Design review of a minibinder against a HypC/HybG/HupF family chaperone

The target is a bacterial hydrogenase formation chaperone of the HypC/HybG/HupF family: MCLSIPGKLIEITSDIDPLFRTGKVSFEGVNKEVNLTMVPEAKIGDYVLVHVGTAIGTIDEDEAQKTFQLLKEMGELEDEDFKNWAARSDEKG

The starting design is a 91-residue minibinder: SSELRRVIDEALRDYEVILSVLGASPREARYLKRRLREFLERQGLDVARRARRLLRGSRRRIERAGSDEERIDIAAEAMPRLARLLKEAAA

This is the structural model for those sequences.
């Protein structure tokens, strides 16, 4: 299972250069710093699909909610893989 | 400057592979490669070598990966690491 998790972009934390554009993304109250290089169009309030600390696409709010609910129902968000990602994103990146 | 250009060229080849795994279009890849080249040219050889080392490591892991899902994980992980390196160099 790919660990692409939808989240809401709530802050742009670095916007000096597209090469290292960075933002804070909220995953139902869990906030993580995320690389935004692949989603130059994303703005605060938009939803992004995050894979291992990188936003790989944008997704509309309704689809983000459906996707997150599905992941929750499948146990993917309480799964050790998600918890490990949430705990270690700074170490990876 | 010849050494710098060579190191940058090597870094950009590996960067392109990473961007491709993440689904960048040819236009997006050309844009980001040009930006990275210009950035590394301004920062100099030490930063360029660090970028090359990071990107080459990720490329080698991609080459050893057993599935497309693993390749995407590796490429996605490389992006924030590169961003941190570049941000620190710009500081």
């Amino acid at each position: 299972m790919c660990l692409s998790i939808p989240g809401k972009l709530i802050e742009i934390t670095s916007d000096i250069d597209p090469l290292f554009r960075t933002g804070k993304v909220s995953f139902e109250g869990v906030n993580k710093e995320v690389n935004l290089t692949m989603v130059p169009e994303a703005k605060i309030g938009d939803y992004v699909l995050v894979h291992v600390g990188t936003a790989i696409g944008t997704i509309d709010e309704d689809e983000a909610q459906k996707t997150f609910q599905l992941l929750k129902e499948m146990g993917e968000l309480e799964d050790e893989d998600f918890k490990n990602w949430a705990a270690r994103s700074d170490e990876k990146g | 400057s010849s050494e710098l250009r060579r190191v940058i060229d090597e870094a950009l080849r590996d960067y392109e592979v990473i961007l491709s795994v993440l689904g960048a279009s040819p236009r997006e890849a050309r844009y980001l490669k040009r930006r990275l080249r210009e950035f590394l040219e301004r920062q100099g050889l030490d930063v360029a070598r660090r970028a090359r080392r990071l990107l080459r490591g990720s490329r080698r892991r991609i080459e050893r990966a057993g599935s497309d899902e693993e390749r995407i994980d590796i490429a996605a992980e490389a992006m924030p690491r590169l961003a941190r390196l570049l941000k620190e160099a710009a500081a």

The site spans loops and strands. Binder helix 2 lies against target Asp17, Pro18, Leu19, Phe20 and Thr37, while helix 1 meets target Met38. Helix 4 runs from target His51, Val52 and Thr54 across to target Leu19 and Phe20. Below, residues belong to the binder unless marked as the target's. All structures here are computed, and every effect on binding is a prediction drawn from them, not a measurement.

The first step, Leu32Asp, replaces a helix 2 leucine that rests against target Thr37. Predicted binding is greatly reduced, and the binder has no reliable placement on the target. The likely cause is the cost of burying a charge where a hydrophobic side chain sat.

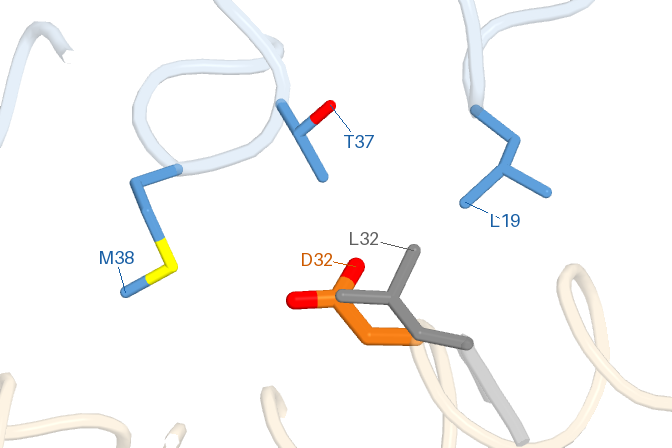
Leu32Asp is shown with the old side chain in gray, the new one in orange, and target Leu19, Thr37 and Met38 in blue. Here and below, any dashes link polar atoms that lie close in one sampled model; the discussion ignores those that don't recur across predictions.

Phe39Ile, also made on the starting design, changes the helix 2 residue covering target Leu19 and Phe20. It is expected to hurt. Isoleucine still reaches both, but Arg35 loses target Pro18 and Leu86 loses target Leu19, so the branched side chain may fit this loop less well than the ring.

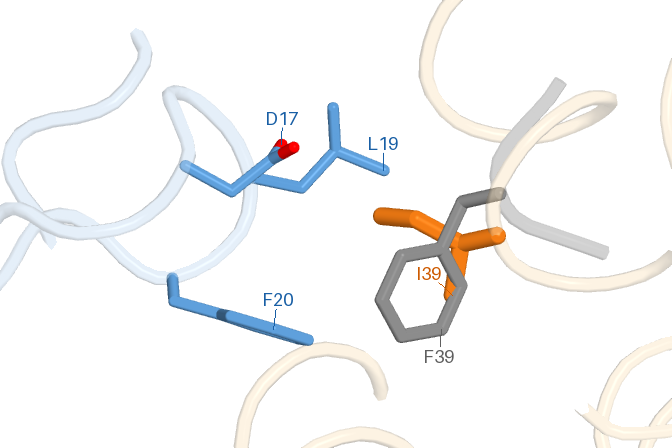
Phe39Ile is shown with target Asp17, Leu19 and Phe20.

Ile72Leu alters a helix 4 contact with target His51. Predicted binding is improved, and this becomes the running best. Leucine keeps that contact, and neighboring Asp73 now touches target Cys2. Leucine's greater preference for helices, or its different shape, may seat this stretch better.

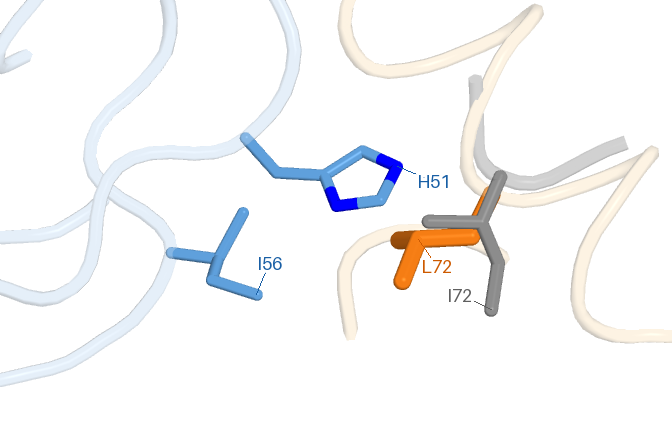
Ile72Leu is shown with target His51 and Ile56.

Farther along helix 4, Ala83Gly removes a methyl group that touches target Phe20. The mutation is expected to help and joins Leu72 in the running best. Glycine only grazes the ring and usually destabilizes helices, so the gain has no obvious source in the contacts. Relief of crowding is one possibility.

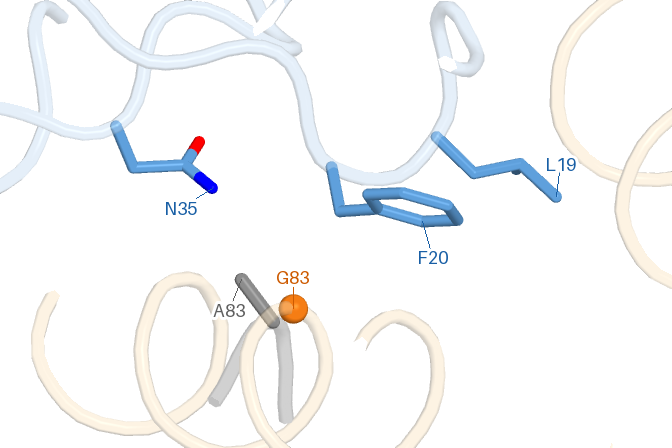
Ala83Gly is shown with target Leu19, Phe20 and Asn35.

Ala24Trp/Leu36Val/Glu77Leu changes a loop alanine that brushes target Met38, a helix 2 leucine against target Leu19, and a helix 4 glutamate against target Val52. Predicted binding is sharply reduced, with no dependable model of the complex. Added bulk in the loop or lost packing on helix 2 could be responsible, but the three effects cannot be separated.

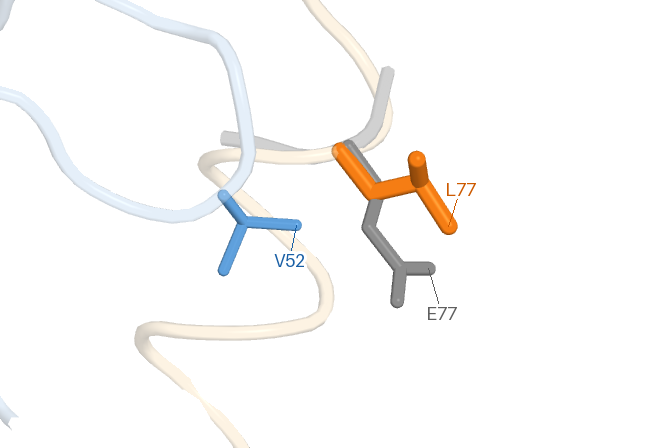
Glu77Leu is shown with target Val52.

Next comes Phe39Ile/Asp73Ser/Gly83Glu. Phe39 covers target Leu19 and Phe20, Asp73 touches target Cys2 and hydrogen-bonds to target His51, and Gly83 lies just beside target Phe20. The set is expected to hurt badly. Ser73 keeps the hydrogen bond, and Glu83 meets target Phe20 and hydrogen-bonds to target Asn35, but Ile39 and Leu86 both lose target Leu19. Phe39Ile, unfavorable alone, probably contributes.

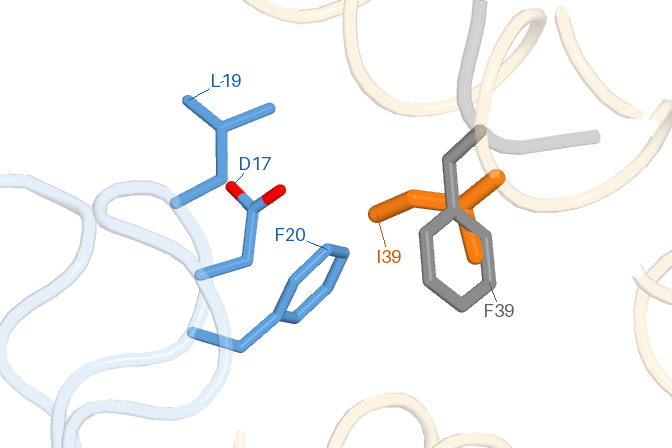
Phe39Ile is shown with target Asp17, Leu19 and Phe20.

Asp73Phe/Gly83Asn/Ala90Gly lies wholly in helix 4, changing the hydrogen-bond partner of target His51 and two residues that scarcely reach target Phe20. Predicted binding is greatly reduced, and no trustworthy bound arrangement emerges. Phenylalanine cannot supply the side-chain hydrogen bond, though either of the other mutations may also matter.

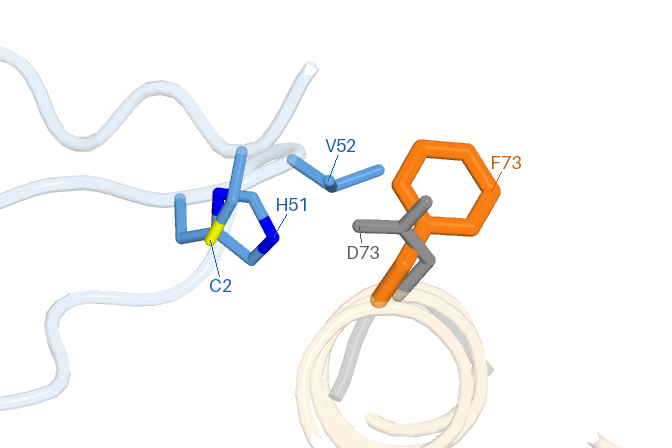
Asp73Phe is shown with target Cys2, His51 and Val52.

Phe39Met puts a flexible chain in place of the ring against target Leu19 and Phe20. The result is reduced predicted binding. Methionine keeps both contacts and adds target Asp17, while Tyr31 replaces Arg35 against target Pro18. As with isoleucine, hydrophobic contact alone seems a poor substitute for a broad, rigid ring.

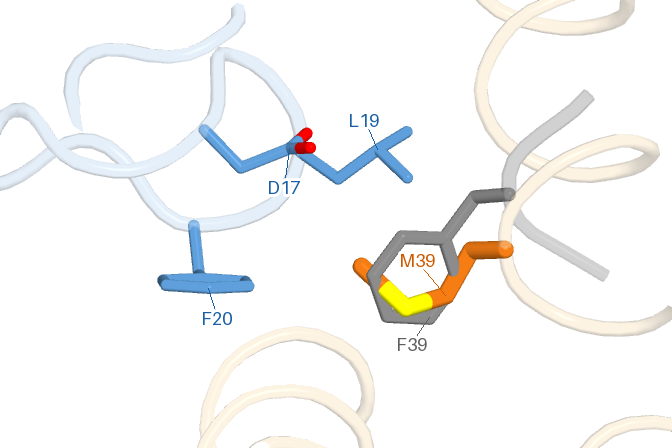
Phe39Met is shown with target Asp17, Leu19 and Phe20.

Val21Ala/Glu28Lys/Asp73Thr changes two residues with no consistent target contact, in helices 1 and 2, along with the aspartate at target Cys2 and His51. Predicted binding is improved, and all three enter the running best. Lys28 lies against target Met38 and hydrogen-bonds to its backbone, and Ala24 settles onto the same residue. Thr73 keeps the bond to target His51, while Ala21 remains without a regular partner. The new contacts at target Met38 plausibly explain the gain, but no mutation is tested alone.

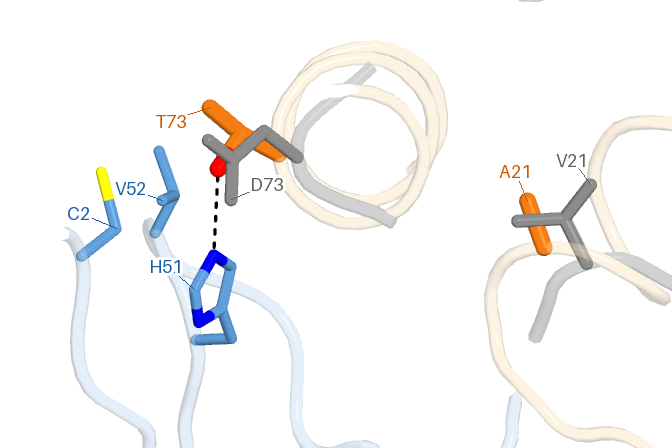
Asp73Thr and Val21Ala are shown with target Cys2, His51 and Val52.

Phe39Val/Glu77Asp/Lys87Arg changes the ring over target Leu19 and Phe20, plus helix 4 contacts with target Val52 and Phe20, respectively. This step is expected to hurt. Asp77 and Arg87 retain their partners, but Val39 no longer reaches target Phe20. Given the earlier single mutations, position 39 is the likeliest cause.

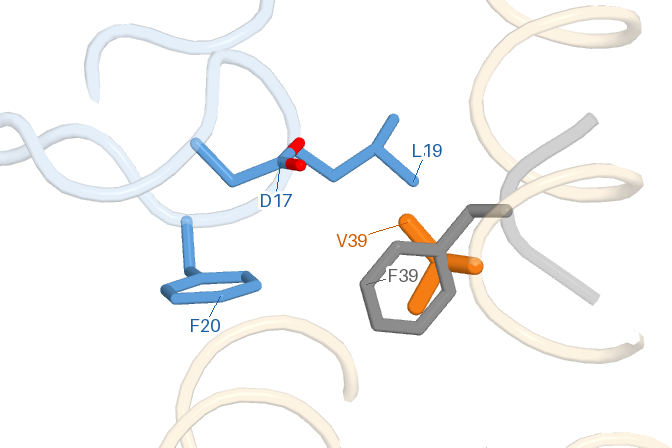
Phe39Val is shown with target Asp17, Leu19 and Phe20.

Met79Thr shortens a helix 4 side chain that spans target Thr37 and Thr54. Predicted binding is essentially unchanged, and the running best keeps methionine. Threonine touches only target Thr54, suggesting that the longer reach adds little.

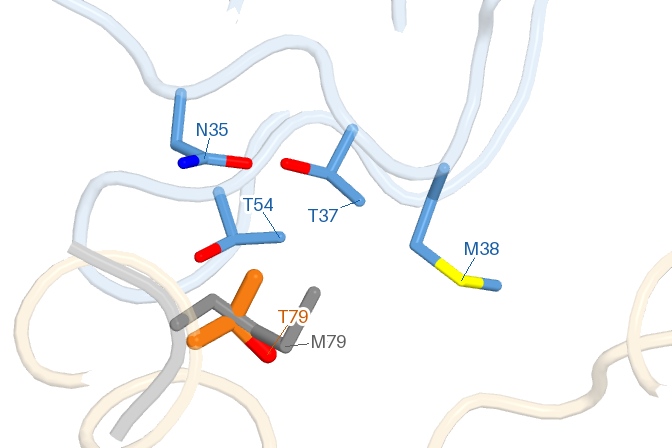
Met79Thr is shown with target Asn35, Thr37, Met38 and Thr54.

Lys87Leu replaces the lysine lying against target Phe20 near the end of helix 4. It leaves predicted binding about the same and is not carried forward. Leucine makes the same contact, which probably depends on the hydrocarbon portion of the side chain more than on charge.

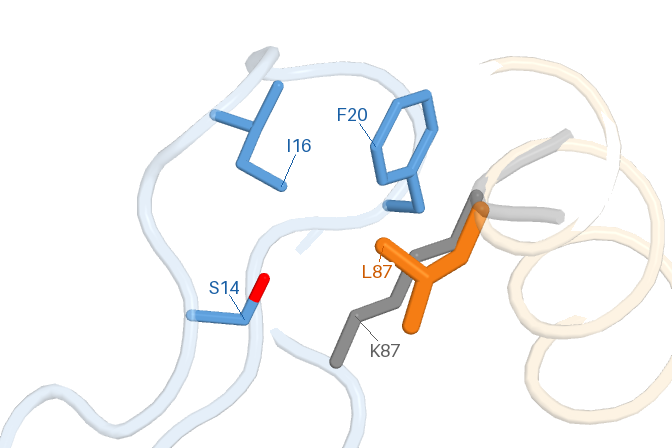
Lys87Leu is shown with target Ser14, Ile16 and Phe20.

Lys28Phe/Arg35Val/Leu72Tyr involves three parts of the site. Lys28 holds target Met38, Arg35 forms a salt bridge with target Asp17 and lies along target Pro18 and Leu19, and Leu72 meets target His51. A large reduction in predicted binding follows, and the binder's position becomes uncertain. Disturbing all three patches may be too much, but no single cause can be assigned.

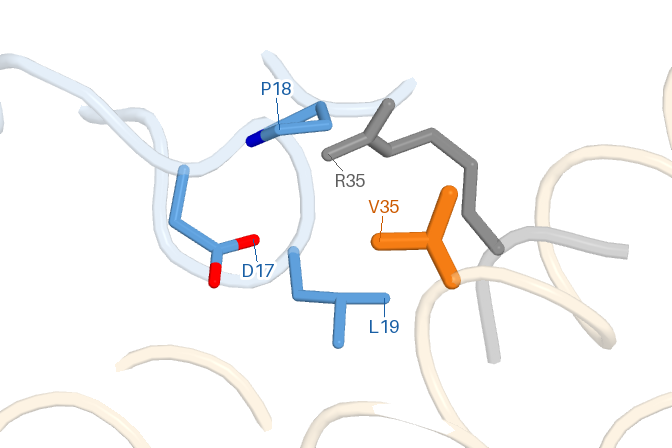
Arg35Val is shown with target Asp17, Pro18 and Leu19.

Arg35Met changes only the helix 2 arginine at target Asp17, Pro18 and Leu19. Predicted binding is roughly unchanged, and arginine stays. Methionine retains just target Leu19, while Arg42 takes up the salt bridge to target Asp17, perhaps compensating. Losing target Pro18 is tolerated here, so that loss alone is unlikely to explain the Phe39 results.

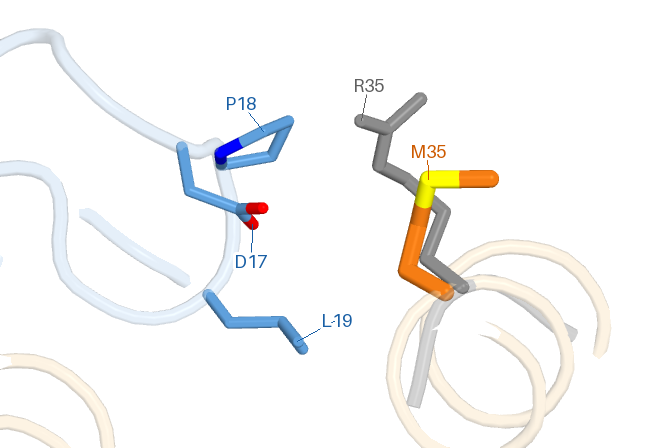
Arg35Met is shown with target Asp17, Pro18 and Leu19.

Ser20Arg/Leu72Ile/Gly83Lys alters a helix 1 serine with no regular target contact, the leucine at target His51, and the glycine beside target Phe20. Together they are expected to hurt severely. That is despite new contacts, including Lys83 against target Phe20 and Thr22 and a salt bridge from Lys28 to target Glu41. The step undoes two earlier gains, at positions 72 and 83, which probably accounts for some of the loss.

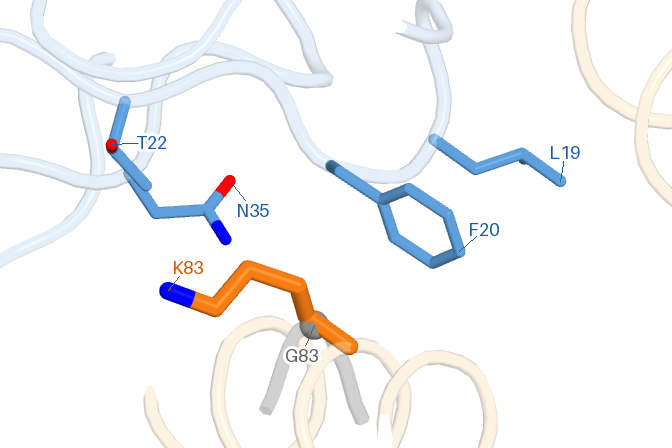
Gly83Lys is shown with target Leu19, Phe20, Thr22 and Asn35.

Ala24Leu enlarges the loop residue resting on target Met38. Predicted binding is greatly reduced. Leucine keeps the contact, but Lys28 no longer lies against that methionine and gains a salt bridge to target Glu41. The extra bulk may displace the lysine, with the new charge pair failing to make up for it.

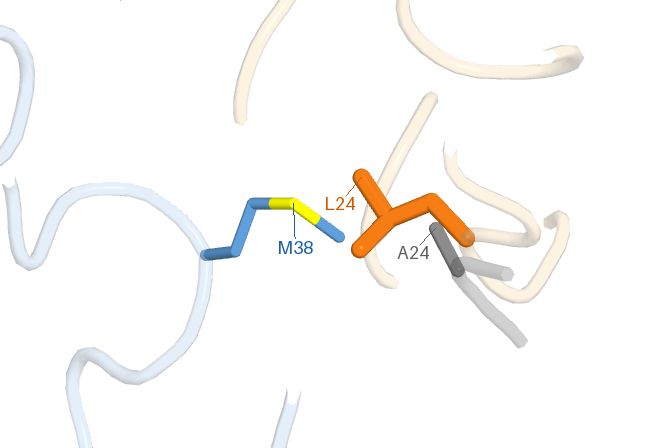
Ala24Leu is shown with target Met38.

The best design overall carries Val21Ala/Glu28Lys/Ile72Leu/Asp73Thr/Ala83Gly: SSELRRVIDEALRDYEVILSALGASPRKARYLKRRLREFLERQGLDVARRARRLLRGSRRRIERAGSDEERLTIAAEAMPRLGRLLKEAAA

Its predicted binding is greatly improved over the start, and its interface is modeled with confidence.

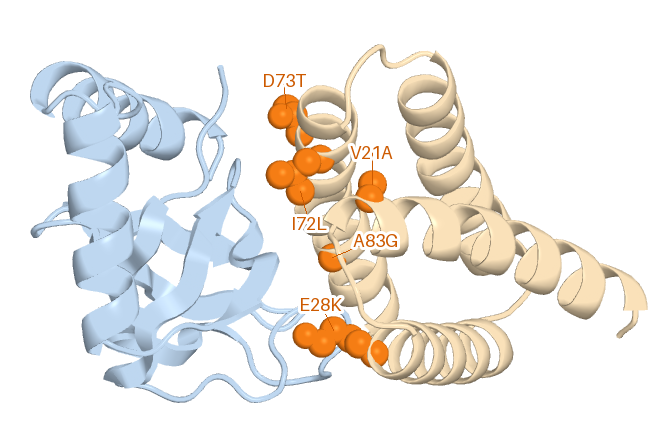
The whole final complex is shown with the target in pale blue, the binder in pale orange, and side chains that differ from the start as orange spheres.

The predictions favor a binder that covers three patches. At target Leu19 and Phe20, they prefer phenylalanine at position 39, accompanied by Leu36 and Leu86, with glycine at 83. At target His51, they prefer leucine over isoleucine at 72, and every improved design has a small hydrogen-bonding residue, aspartate or threonine, at 73. Ala76 adds a backbone hydrogen bond to target Thr54. At target Thr37 and Met38, they favor hydrophobic Leu32, small Ala24 and probably Lys28 reaching the target backbone. Positions 35, 79 and 87 are more forgiving, accepting methionine, threonine and leucine, respectively.

The models argue against aspartate at 32, bulk at 24 and aliphatic replacements at 39. Larger residues at 83 also look unfavorable, although those beyond alanine appear only in combined mutations. On this surface, added contacts or salt bridges do not by themselves signal better predicted binding.